User: I want to understand the target surface that this antibody Fv covers, and what makes a design better against it. The target is a BolA/IbaG family iron-sulfur metabolism protein from Myxococcota, perhaps one domain of it.
Target sequence: MSAEAIAKQLHDAVVAKLPDAKVEVEIGSPGHFTLTVTSGAFAGKTPVAKQRLVYSSISHLMAGDAAPVHAIDRLSTLLPEA
Starting binder, heavy and light chains: VH: QVQLQESGPGLVKPSETLSLTCTVSGGSISSGRDYWGWIRQPPGKGLEWIGSISSSGSTNYNPSLKSRVTISVDTSKNQFSLKMNSMTAADTAVYYCARSDRHTNEELGIILRRGLKYWGQGTLVTVSS VL: QSALTQPPSVSGAPGQRVAISCTGSSADIRSVDSIHWYQQLPRTAPKLLIYGSDKRPSGVPDRFSGSQSGTSASLVITGLQPEDEADYFCQSRLRSTRITVFGTGTKVTVL

Modelled complex:
Amino acid sequence: MSAEAIAKQLHDAVVAKLPDAKVEVEIGSPGHFTLTVTSGAFAGKTPVAKQRLVYSSISHLMAGDAAPVHAIDRLSTLLPEA
Amino acid sequence: QVQLQESGPGLVKPSETLSLTCTVSGGSISSGRDYWGWIRQPPGKGLEWIGSISSSGSTNYNPSLKSRVTISVDTSKNQFSLKMNSMTAADTAVYYCARSDRHTNEELGIILRRGLKYWGQGTLVTVSS
Amino acid sequence: QSALTQPPSVSGAPGQRVAISCTGSSADIRSVDSIHWYQQLPRTAPKLLIYGSDKRPSGVPDRFSGSQSGTSASLVITGLQPEDEADYFCQSRLRSTRITVFGTGTKVTVL
Repeated sequence: MSAEAIAKQLHDAVVAKLPDAKVEVEIGSPGHFTLTVTSGAFAGKTPVAKQRLVYSSISHLMAGDAAPVHAIDRLSTLLPEA
Repeated sequence: QVQLQESGPGLVKPSETLSLTCTVSGGSISSGRDYWGWIRQPPGKGLEWIGSISSSGSTNYNPSLKSRVTISVDTSKNQFSLKMNSMTAADTAVYYCARSDRHTNEELGIILRRGLKYWGQGTLVTVSS
Repeated sequence: QSALTQPPSVSGAPGQRVAISCTGSSADIRSVDSIHWYQQLPRTAPKLLIYGSDKRPSGVPDRFSGSQSGTSASLVITGLQPEDEADYFCQSRLRSTRITVFGTGTKVTVL
């Protein structure tokens, strides 16, 4: 499976959990990705709660020895601009 | 097609400041999310990254050089520049400017960085009395 | 010390396969991101040869290939040609600081 295909799976999984989200997936070294997620769903949440919300959407891509996503090197959780 | 050209003095006296300019043609510095870099190569030696600047003005410098280095951008002239203070003989090198490249799938927001695709031809800077 | 280490030289006869390793410091083994490779012919600027660990830009022959496994990367040239005689540099970025680093460089000699 190509890195682009895995990046699409990451994008789609986040959008499935957060339908309003704008998602940016930067492809890094093999199995490594950087995510930027912009969603109104982050309003009023603690940093930990925002991260937990995103990780819950993608945990299936990171589970097990053969998981396509080895690491999320950076995760940014942003509010939409006014 | 994007082209880069270094300009500046080929000879600098010890302790003086090097000032180089990279002129960009075939593309705009103010667009995109690329970064603009300076790299040097002493004669017969390897490549050393000096630093880079984004179109928004954010800089990132080699820690071993950062006390002497300033990189700046002038969007009105489509140029970016290097100043390096306190030059010594060890700073004699070919100096290159370069631009990063990246590919995006805008629909899915997928970003793949493609390294330094565009390089200037290089300019030799000699530090001598 | 945080440099990417490459062998100083490799050689091969025309038609043979050569490989160039690129390894980050063992003390900071998870610290580098995607590896890019550059070819530098004598008295010329470096040319992007491989990006994103294993991808070729348009115009680079398919006899050049790259790979990366966590801690190290490799550039392979198959069907070695006389025009492949050049210096080769890997390049990456430290994950923690986002500082760009180049490898120590490898001279490829075609016998």
What does the binder sit on?

Advisor: It covers a strand stretch from Val23 to Ser29, with helix residues Glu4, Ala7, Lys8, His11 and Asp12 on one side and Pro30, His32 to Thr34, Asp73 and Arg74 on the other. So the surface mixes acids (Glu24, Glu26, Asp73), bases (Lys8, Arg74) and a greasy patch around Ile27. Binder residues carry the prefix H: or L:, target residues have none, and numbering runs sequentially along each chain, not by an antibody scheme.

In the starting model, the long CDR-H3 loop lies along the strand, pairing backbone to backbone with Val25 and Ile27, while the light chain reaches Ser29, Pro30, His32 and Asp73. These structures and changes in binding come from a computational model; none of them has been observed in an experiment.

User: Take H:Leu112Lys/H:Arg113His first, both in CDR-H3. What happens?

Advisor: H:Leu112 packs against Ile27, and H:Arg113 forms a salt bridge with Glu26. The variant is predicted to be strongly deleterious, so the starting design stays. The model finds no reliable placement for either new side chain. A likely reason is that lysine brings charge to a greasy contact, while histidine is a weaker positive partner for Glu26. The two effects can't be separated.

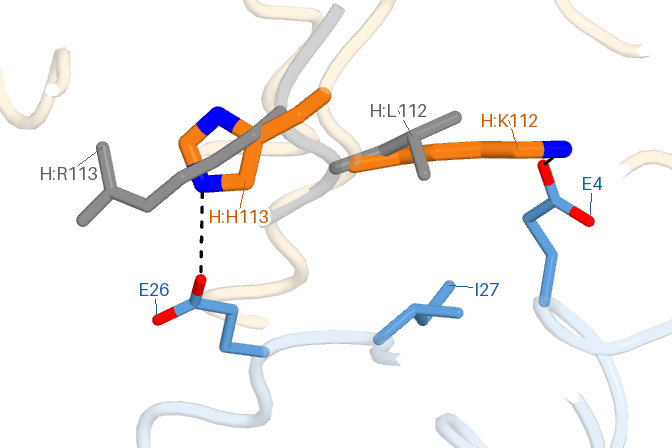
H:Leu112Lys/H:Arg113His near target residues Glu4, Glu26 and Ile27, with old side chains gray, new ones orange and the target blue. The close-ups each come from a single predicted structure, whose polar contacts are dashed; the text counts only contacts that most of the models share.

User: Next, H:Arg33Lys in CDR-H1 with L:Val32Gly in CDR-L1?

Advisor: H:Arg33 makes a salt bridge with Glu24; L:Val32 only grazes Ser29. Together the replacements are predicted to be beneficial, and both are carried forward. H:Lys33 holds no lasting contact, so the Glu24 salt bridge is gone. L:Gly32, however, now hydrogen-bonds through its backbone to Ser29, as does neighbouring L:Ser31. L:Arg95 shifts its hydrogen bond from Ser29 to Thr34, and L:Asp33 loses its bond to the Ser29 backbone. Perhaps glycine, having no side chain, lets this loop come closer, though the pair was not tested apart.

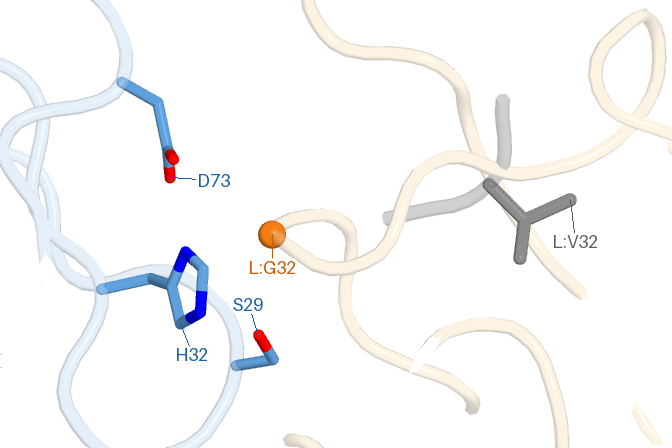
L:Val32Gly near target residues Ser29, His32 and Asp73, with the old binder laid onto the new pose.

User: And H:Gly109Pro/H:Leu112Ile, on the best design so far?

Advisor: H:Gly109 pairs backbone to backbone with Val25, and H:Leu112 packs on Ile27. This variant ranks far lower in the predictions and is dropped. Yet the contacts look intact: H:Pro109 keeps the Val25 pairing and adds packing on Glu24, and H:Ile112 touches Glu4 as well as Ile27. The contacts don't explain the loss; proline's stiffness may strain the loop.

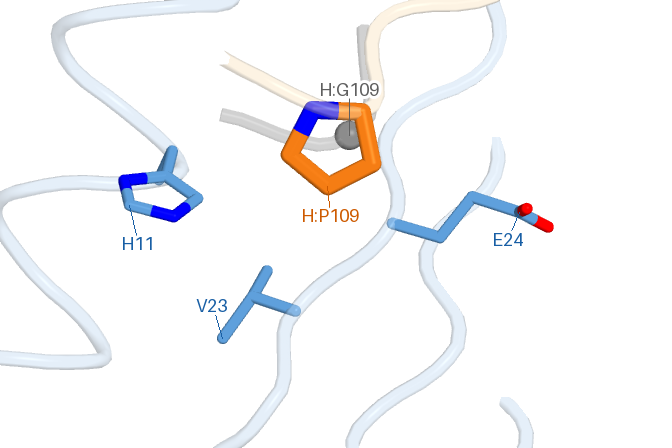
H:Gly109Pro near target residues His11, Val23 and Glu24.

User: What about H:Glu107Asp in CDR-H3 with L:Asp33Tyr in CDR-L1?

Advisor: Both old residues sit at the margin, H:Glu107 brushing His11 and L:Asp33 brushing Ser29. Even so, the variant is expected to hurt binding badly, and the best design so far is unchanged. H:Asp107 has no lasting contact, L:Tyr33 still only brushes Ser29, and L:Arg95 loses its hydrogen bond to Thr34. That is little to account for so large a drop. The bulk of tyrosine may disturb the light-chain loop, but this is a guess.

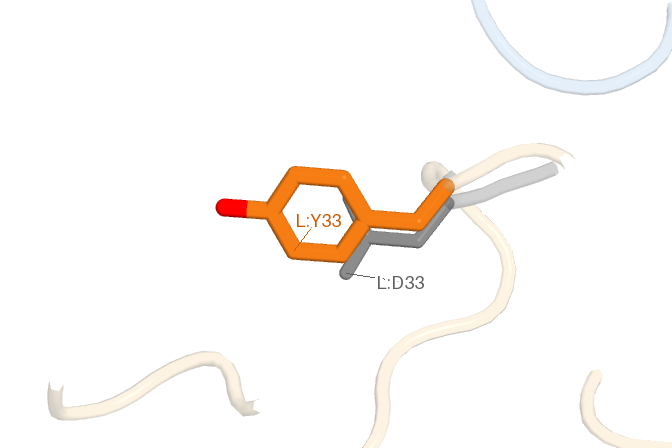
L:Asp33Tyr, with no target residue close enough to be drawn.

User: Then H:Gly109Val/H:Arg113Met?

Advisor: Here the backbone pairing with Val25 and the salt bridge with Glu26 are both at stake. The predicted effect is severely damaging, and the variant is set aside. The model can't place either new residue with confidence, so there are no new contacts to read. Methionine carries no charge and can't replace the salt bridge, which may be part of the cause; valine's share is unknown.

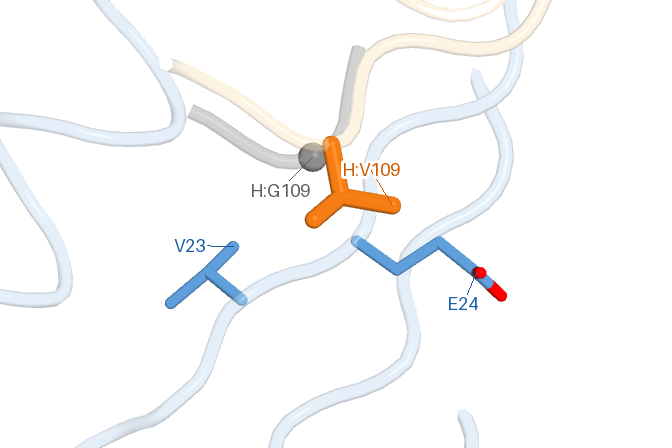
H:Gly109Val near target residues Val23 and Glu24.

User: H:Gly109Leu, paired with L:Arg95Val in CDR-L3?

Advisor: H:Gly109 again supplies the pairing with Val25, while L:Arg95 hydrogen-bonds to Thr34 and forms a salt bridge with Asp73. The variant ranks far lower by prediction, and neither replacement is kept. H:Leu109 retains the backbone pairing and packs on Val23 and Glu24. L:Val95 merely grazes Thr34, and L:Ser53 in CDR-L2 loses its packing on Pro30. Valine can't pair with the charge of Asp73, which probably contributes.

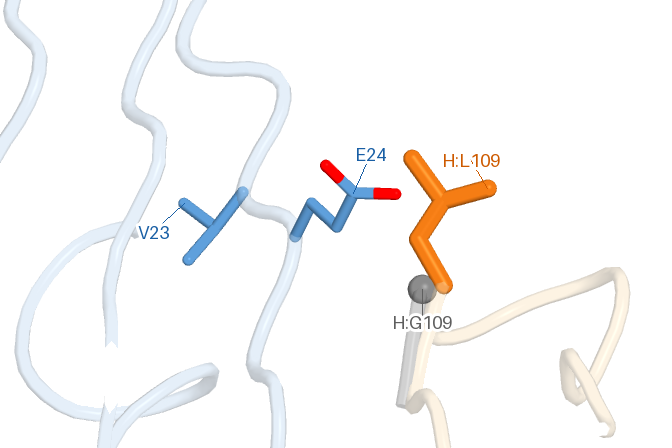
H:Gly109Leu near target residues Val23 and Glu24.

User: How about H:Leu112Ile with L:Arg95Glu?

Advisor: H:Leu112 packs on Ile27, and L:Arg95 holds Thr34 and Asp73. The pair is predicted to be deleterious, a plain loss, so the best design so far stands. H:Ile112 packs on Ile27 and Glu4, but L:Glu95 ends up close to Glu26, and the L:Ser53 packing on Pro30 disappears. The likeliest reason is charge: a glutamate here faces acids where an arginine was attracted to them.

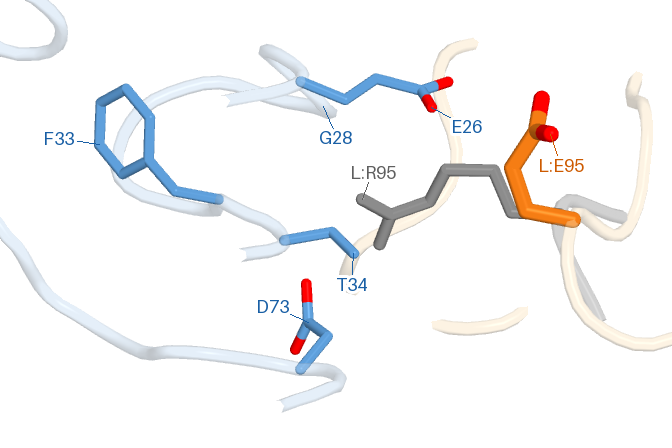
L:Arg95Glu near target residues Glu26, Gly28, Phe33, Thr34 and Asp73.

User: H:Leu108Lys in CDR-H3 and L:Ser96Asp in CDR-L3?

Advisor: H:Leu108 packs on the helix at Lys8 and His11; L:Ser96 just brushes Arg74. This variant ranks lower in the predictions and is not adopted. H:Lys108 has only light contact with His11 and Val23, and L:Asp96 settles on nothing, despite a charge that could suit Arg74. Lysine is probably a poor neighbour for Lys8, since both are positive.

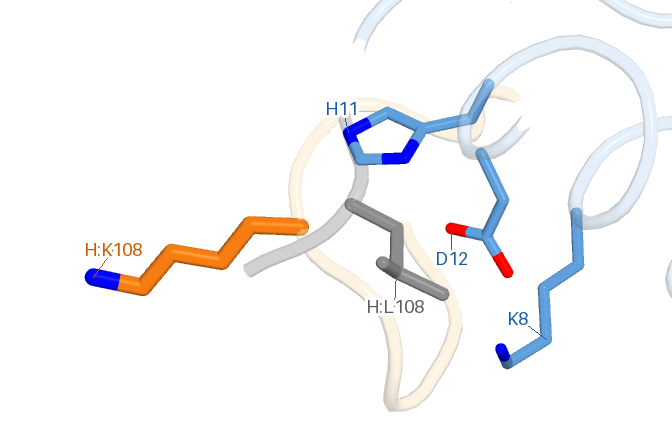
H:Leu108Lys, from the variant with L:Ser96Asp, near target residues Lys8, His11 and Asp12.

User: The same H:Leu108Lys, now with H:Leu112Val?

Advisor: This touches two greasy contacts, H:Leu108 on Lys8 and His11 and H:Leu112 on Ile27. The variant is expected to hurt a great deal, and both leucines remain. Neither new residue gets a trustworthy position in the model. Repulsion between H:Lys108 and Lys8 could again play a part, and valine is smaller than leucine against Ile27, but the pair can't be split.

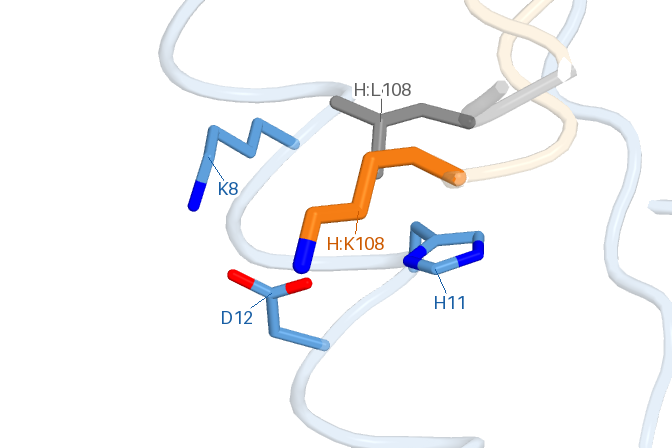
H:Leu108Lys, from the variant with H:Leu112Val, near target residues Lys8, His11 and Asp12.

User: What does H:Leu108Ile/H:Arg113Tyr do?

Advisor: H:Leu108 packs on Lys8 and His11, and H:Arg113 holds Glu26 by a salt bridge. The prediction is damaging, by a clear margin, and the variant is discarded. H:Ile108 keeps the same helix contacts, but H:Tyr113 finds no stable partner and L:Ser53 loses Pro30. The missing salt bridge is the most visible cause, as tyrosine has no positive charge to offer Glu26.

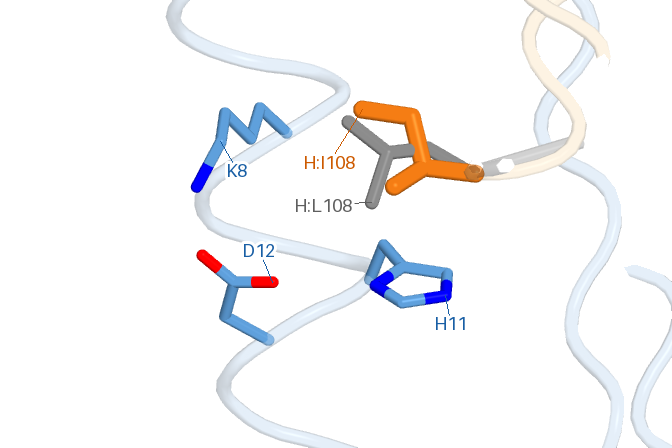
H:Leu108Ile near target residues Lys8, His11 and Asp12.

User: And H:Leu108Tyr with L:Ser96Arg?

Advisor: The old residues are the leucine packed on Lys8 and His11 and a serine that scarcely meets Arg74. This variant is predicted to be advantageous, and both replacements go forward. H:Tyr108 packs on the same two helix residues, and H:Asn105, elsewhere in CDR-H3, gains a hydrogen bond to Glu4. L:Arg96 still only skims Arg74, a residue of like charge, so its contacts show no obvious benefit. Tyrosine's aromatic ring may suit Lys8 and His11 better than leucine does, though L:Arg96 was never tested alone.

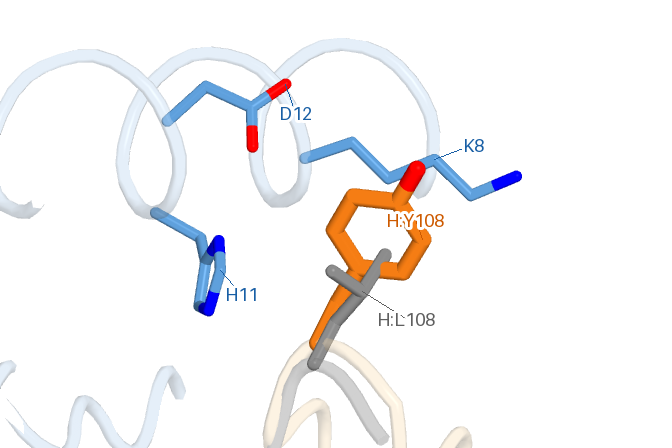
H:Leu108Tyr near target residues Lys8, His11 and Asp12.

User: From there, H:Tyr108Trp/H:Ile111Arg?

Advisor: H:Tyr108 packs on Lys8 and His11. H:Ile111 packs on Glu24 and Glu26, and its backbone pairs with Val25 and Ile27. The variant is predicted to be highly deleterious and goes no further. Locally it looks sound: H:Trp108 still packs on the helix, and H:Arg111 keeps the backbone pairing and gains a salt bridge with Glu24. But H:His103 and H:Asn105 both lose their hydrogen bonds to Glu4. Tryptophan's extra size may shift the loop, though the contacts don't settle it.

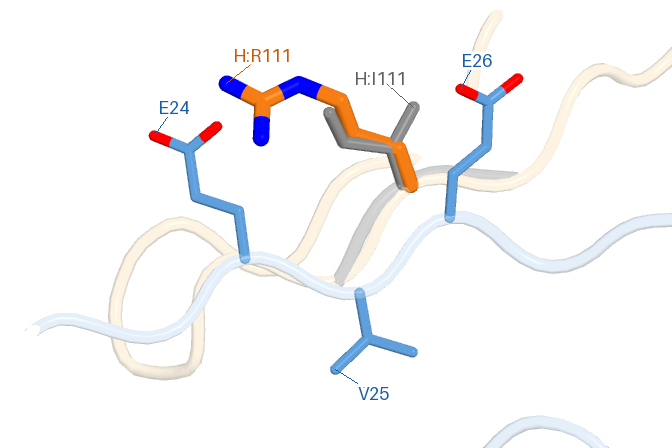
H:Ile111Arg near target residues Glu24, Val25 and Glu26.

User: H:Tyr108Ile with L:Gly32Asp?

Advisor: H:Tyr108 covers Lys8 and His11, and L:Gly32 hydrogen-bonds to Ser29 through its backbone. The variant ranks far lower by prediction, and the best design so far is kept. No dependable pose emerges for either replacement. Aspartate adds a charged side chain where glycine has none, which may spoil the close approach to Ser29; the isoleucine may also contribute.

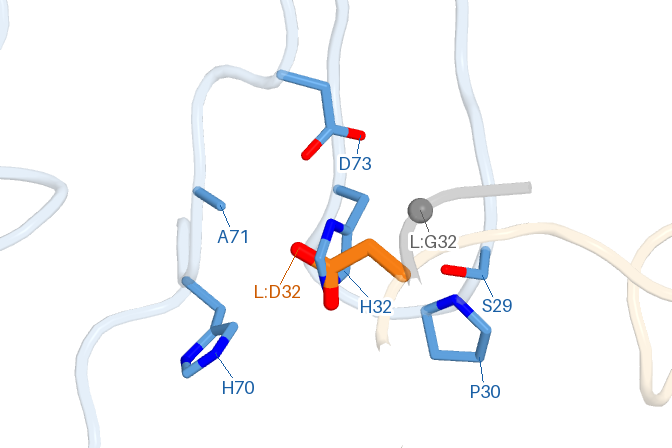
L:Gly32Asp near target residues Ser29, Pro30, His32, His70, Ala71 and Asp73, with the variant laid onto the earlier design's pose.

User: H:His103Leu/H:Ile111Val, both in CDR-H3?

Advisor: H:His103 hydrogen-bonds to Glu4, and H:Ile111 packs on Glu24 and Glu26 while pairing with the strand. The replacements are predicted to be deleterious, plainly but not drastically, and are rejected. H:Val111 keeps every listed contact of the isoleucine, whereas H:Leu103 makes no lasting one. A leucine side chain can't hydrogen-bond to Glu4, which is the likelier source of the loss.

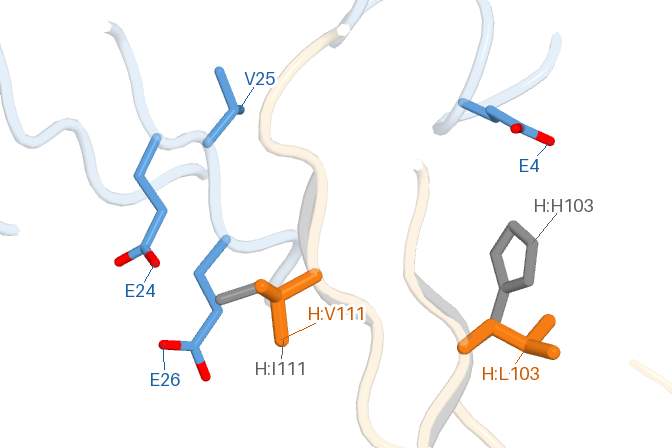
H:His103Leu/H:Ile111Val near target residues Glu4, Glu24, Val25 and Glu26.

User: And H:Tyr108Leu with L:Ser31Asn in CDR-L1?

Advisor: H:Tyr108 packs on Lys8 and His11, and the backbone of L:Ser31 hydrogen-bonds to Ser29. The variant is expected to hurt severely, so neither replacement is taken up. H:Leu108 still packs on the helix, and L:Arg95 gains a salt bridge with Glu26. Against that, L:Asn31 only brushes His32, and H:His103 and H:Asn105 let go of Glu4. Losing those polar contacts probably outweighs the new salt bridge.

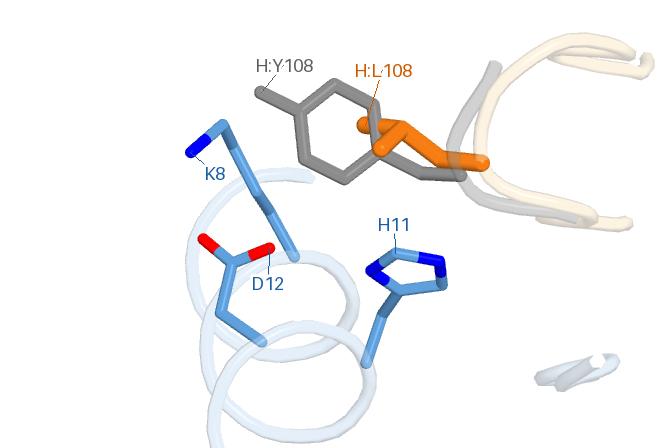
H:Tyr108Leu near target residues Lys8, His11 and Asp12.

User: Which design comes out on top overall?

Advisor: The one carrying H:Arg33Lys, L:Val32Gly, H:Leu108Tyr and L:Ser96Arg, which is predicted to be far better than the start.
Final binder, heavy and light chains: VH: QVQLQESGPGLVKPSETLSLTCTVSGGSISSGKDYWGWIRQPPGKGLEWIGSISSSGSTNYNPSLKSRVTISVDTSKNQFSLKMNSMTAADTAVYYCARSDRHTNEEYGIILRRGLKYWGQGTLVTVSS VL: QSALTQPPSVSGAPGQRVAISCTGSSADIRSGDSIHWYQQLPRTAPKLLIYGSDKRPSGVPDRFSGSQSGTSASLVITGLQPEDEADYFCQSRLRRTRITVFGTGTKVTVL

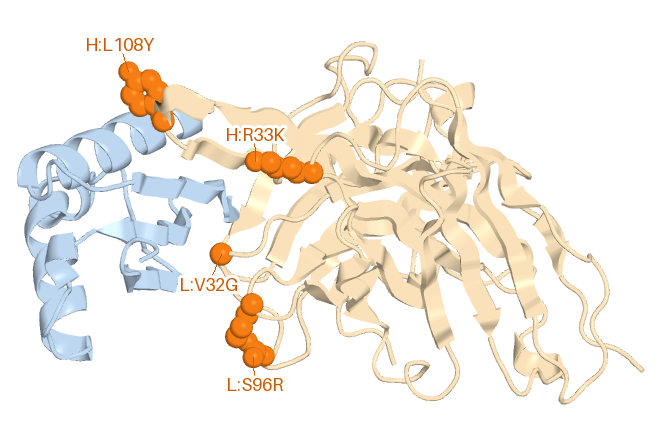
The whole final complex, with the target pale blue, the binder pale orange and the side chains that differ from the start as orange spheres.

User: So what does this target want from a binder?

Advisor: The predictions favor a CDR-H3 that lies along the strand and also reaches the helix. At H:108 they favor an aromatic tyrosine over Lys8 and His11; lysine, isoleucine, leucine and tryptophan all appear in losing variants. H:His103 and H:Asn105 add polar contacts to Glu4. H:Gly109 is best left as glycine, since proline, valine and leucine all came with large losses, even where the pairing with Val25 survived. H:Leu112 suits Ile27, and H:Ile111 is best kept too.

Positive charge belongs opposite the acids: H:Arg113 at Glu26 and L:Arg95 at Asp73. In CDR-L1, a small glycine at L:32 beside L:Ser31 favors close backbone contact with Ser29.

What to avoid is lysine near Lys8, acidic or neutral side chains in place of those two arginines, and bulk or charge at L:32. The Glu24 salt bridge of H:Arg33 seems dispensable, at least alongside L:Gly32. Because every variant joined two replacements, these are leanings for each position, not isolated effects.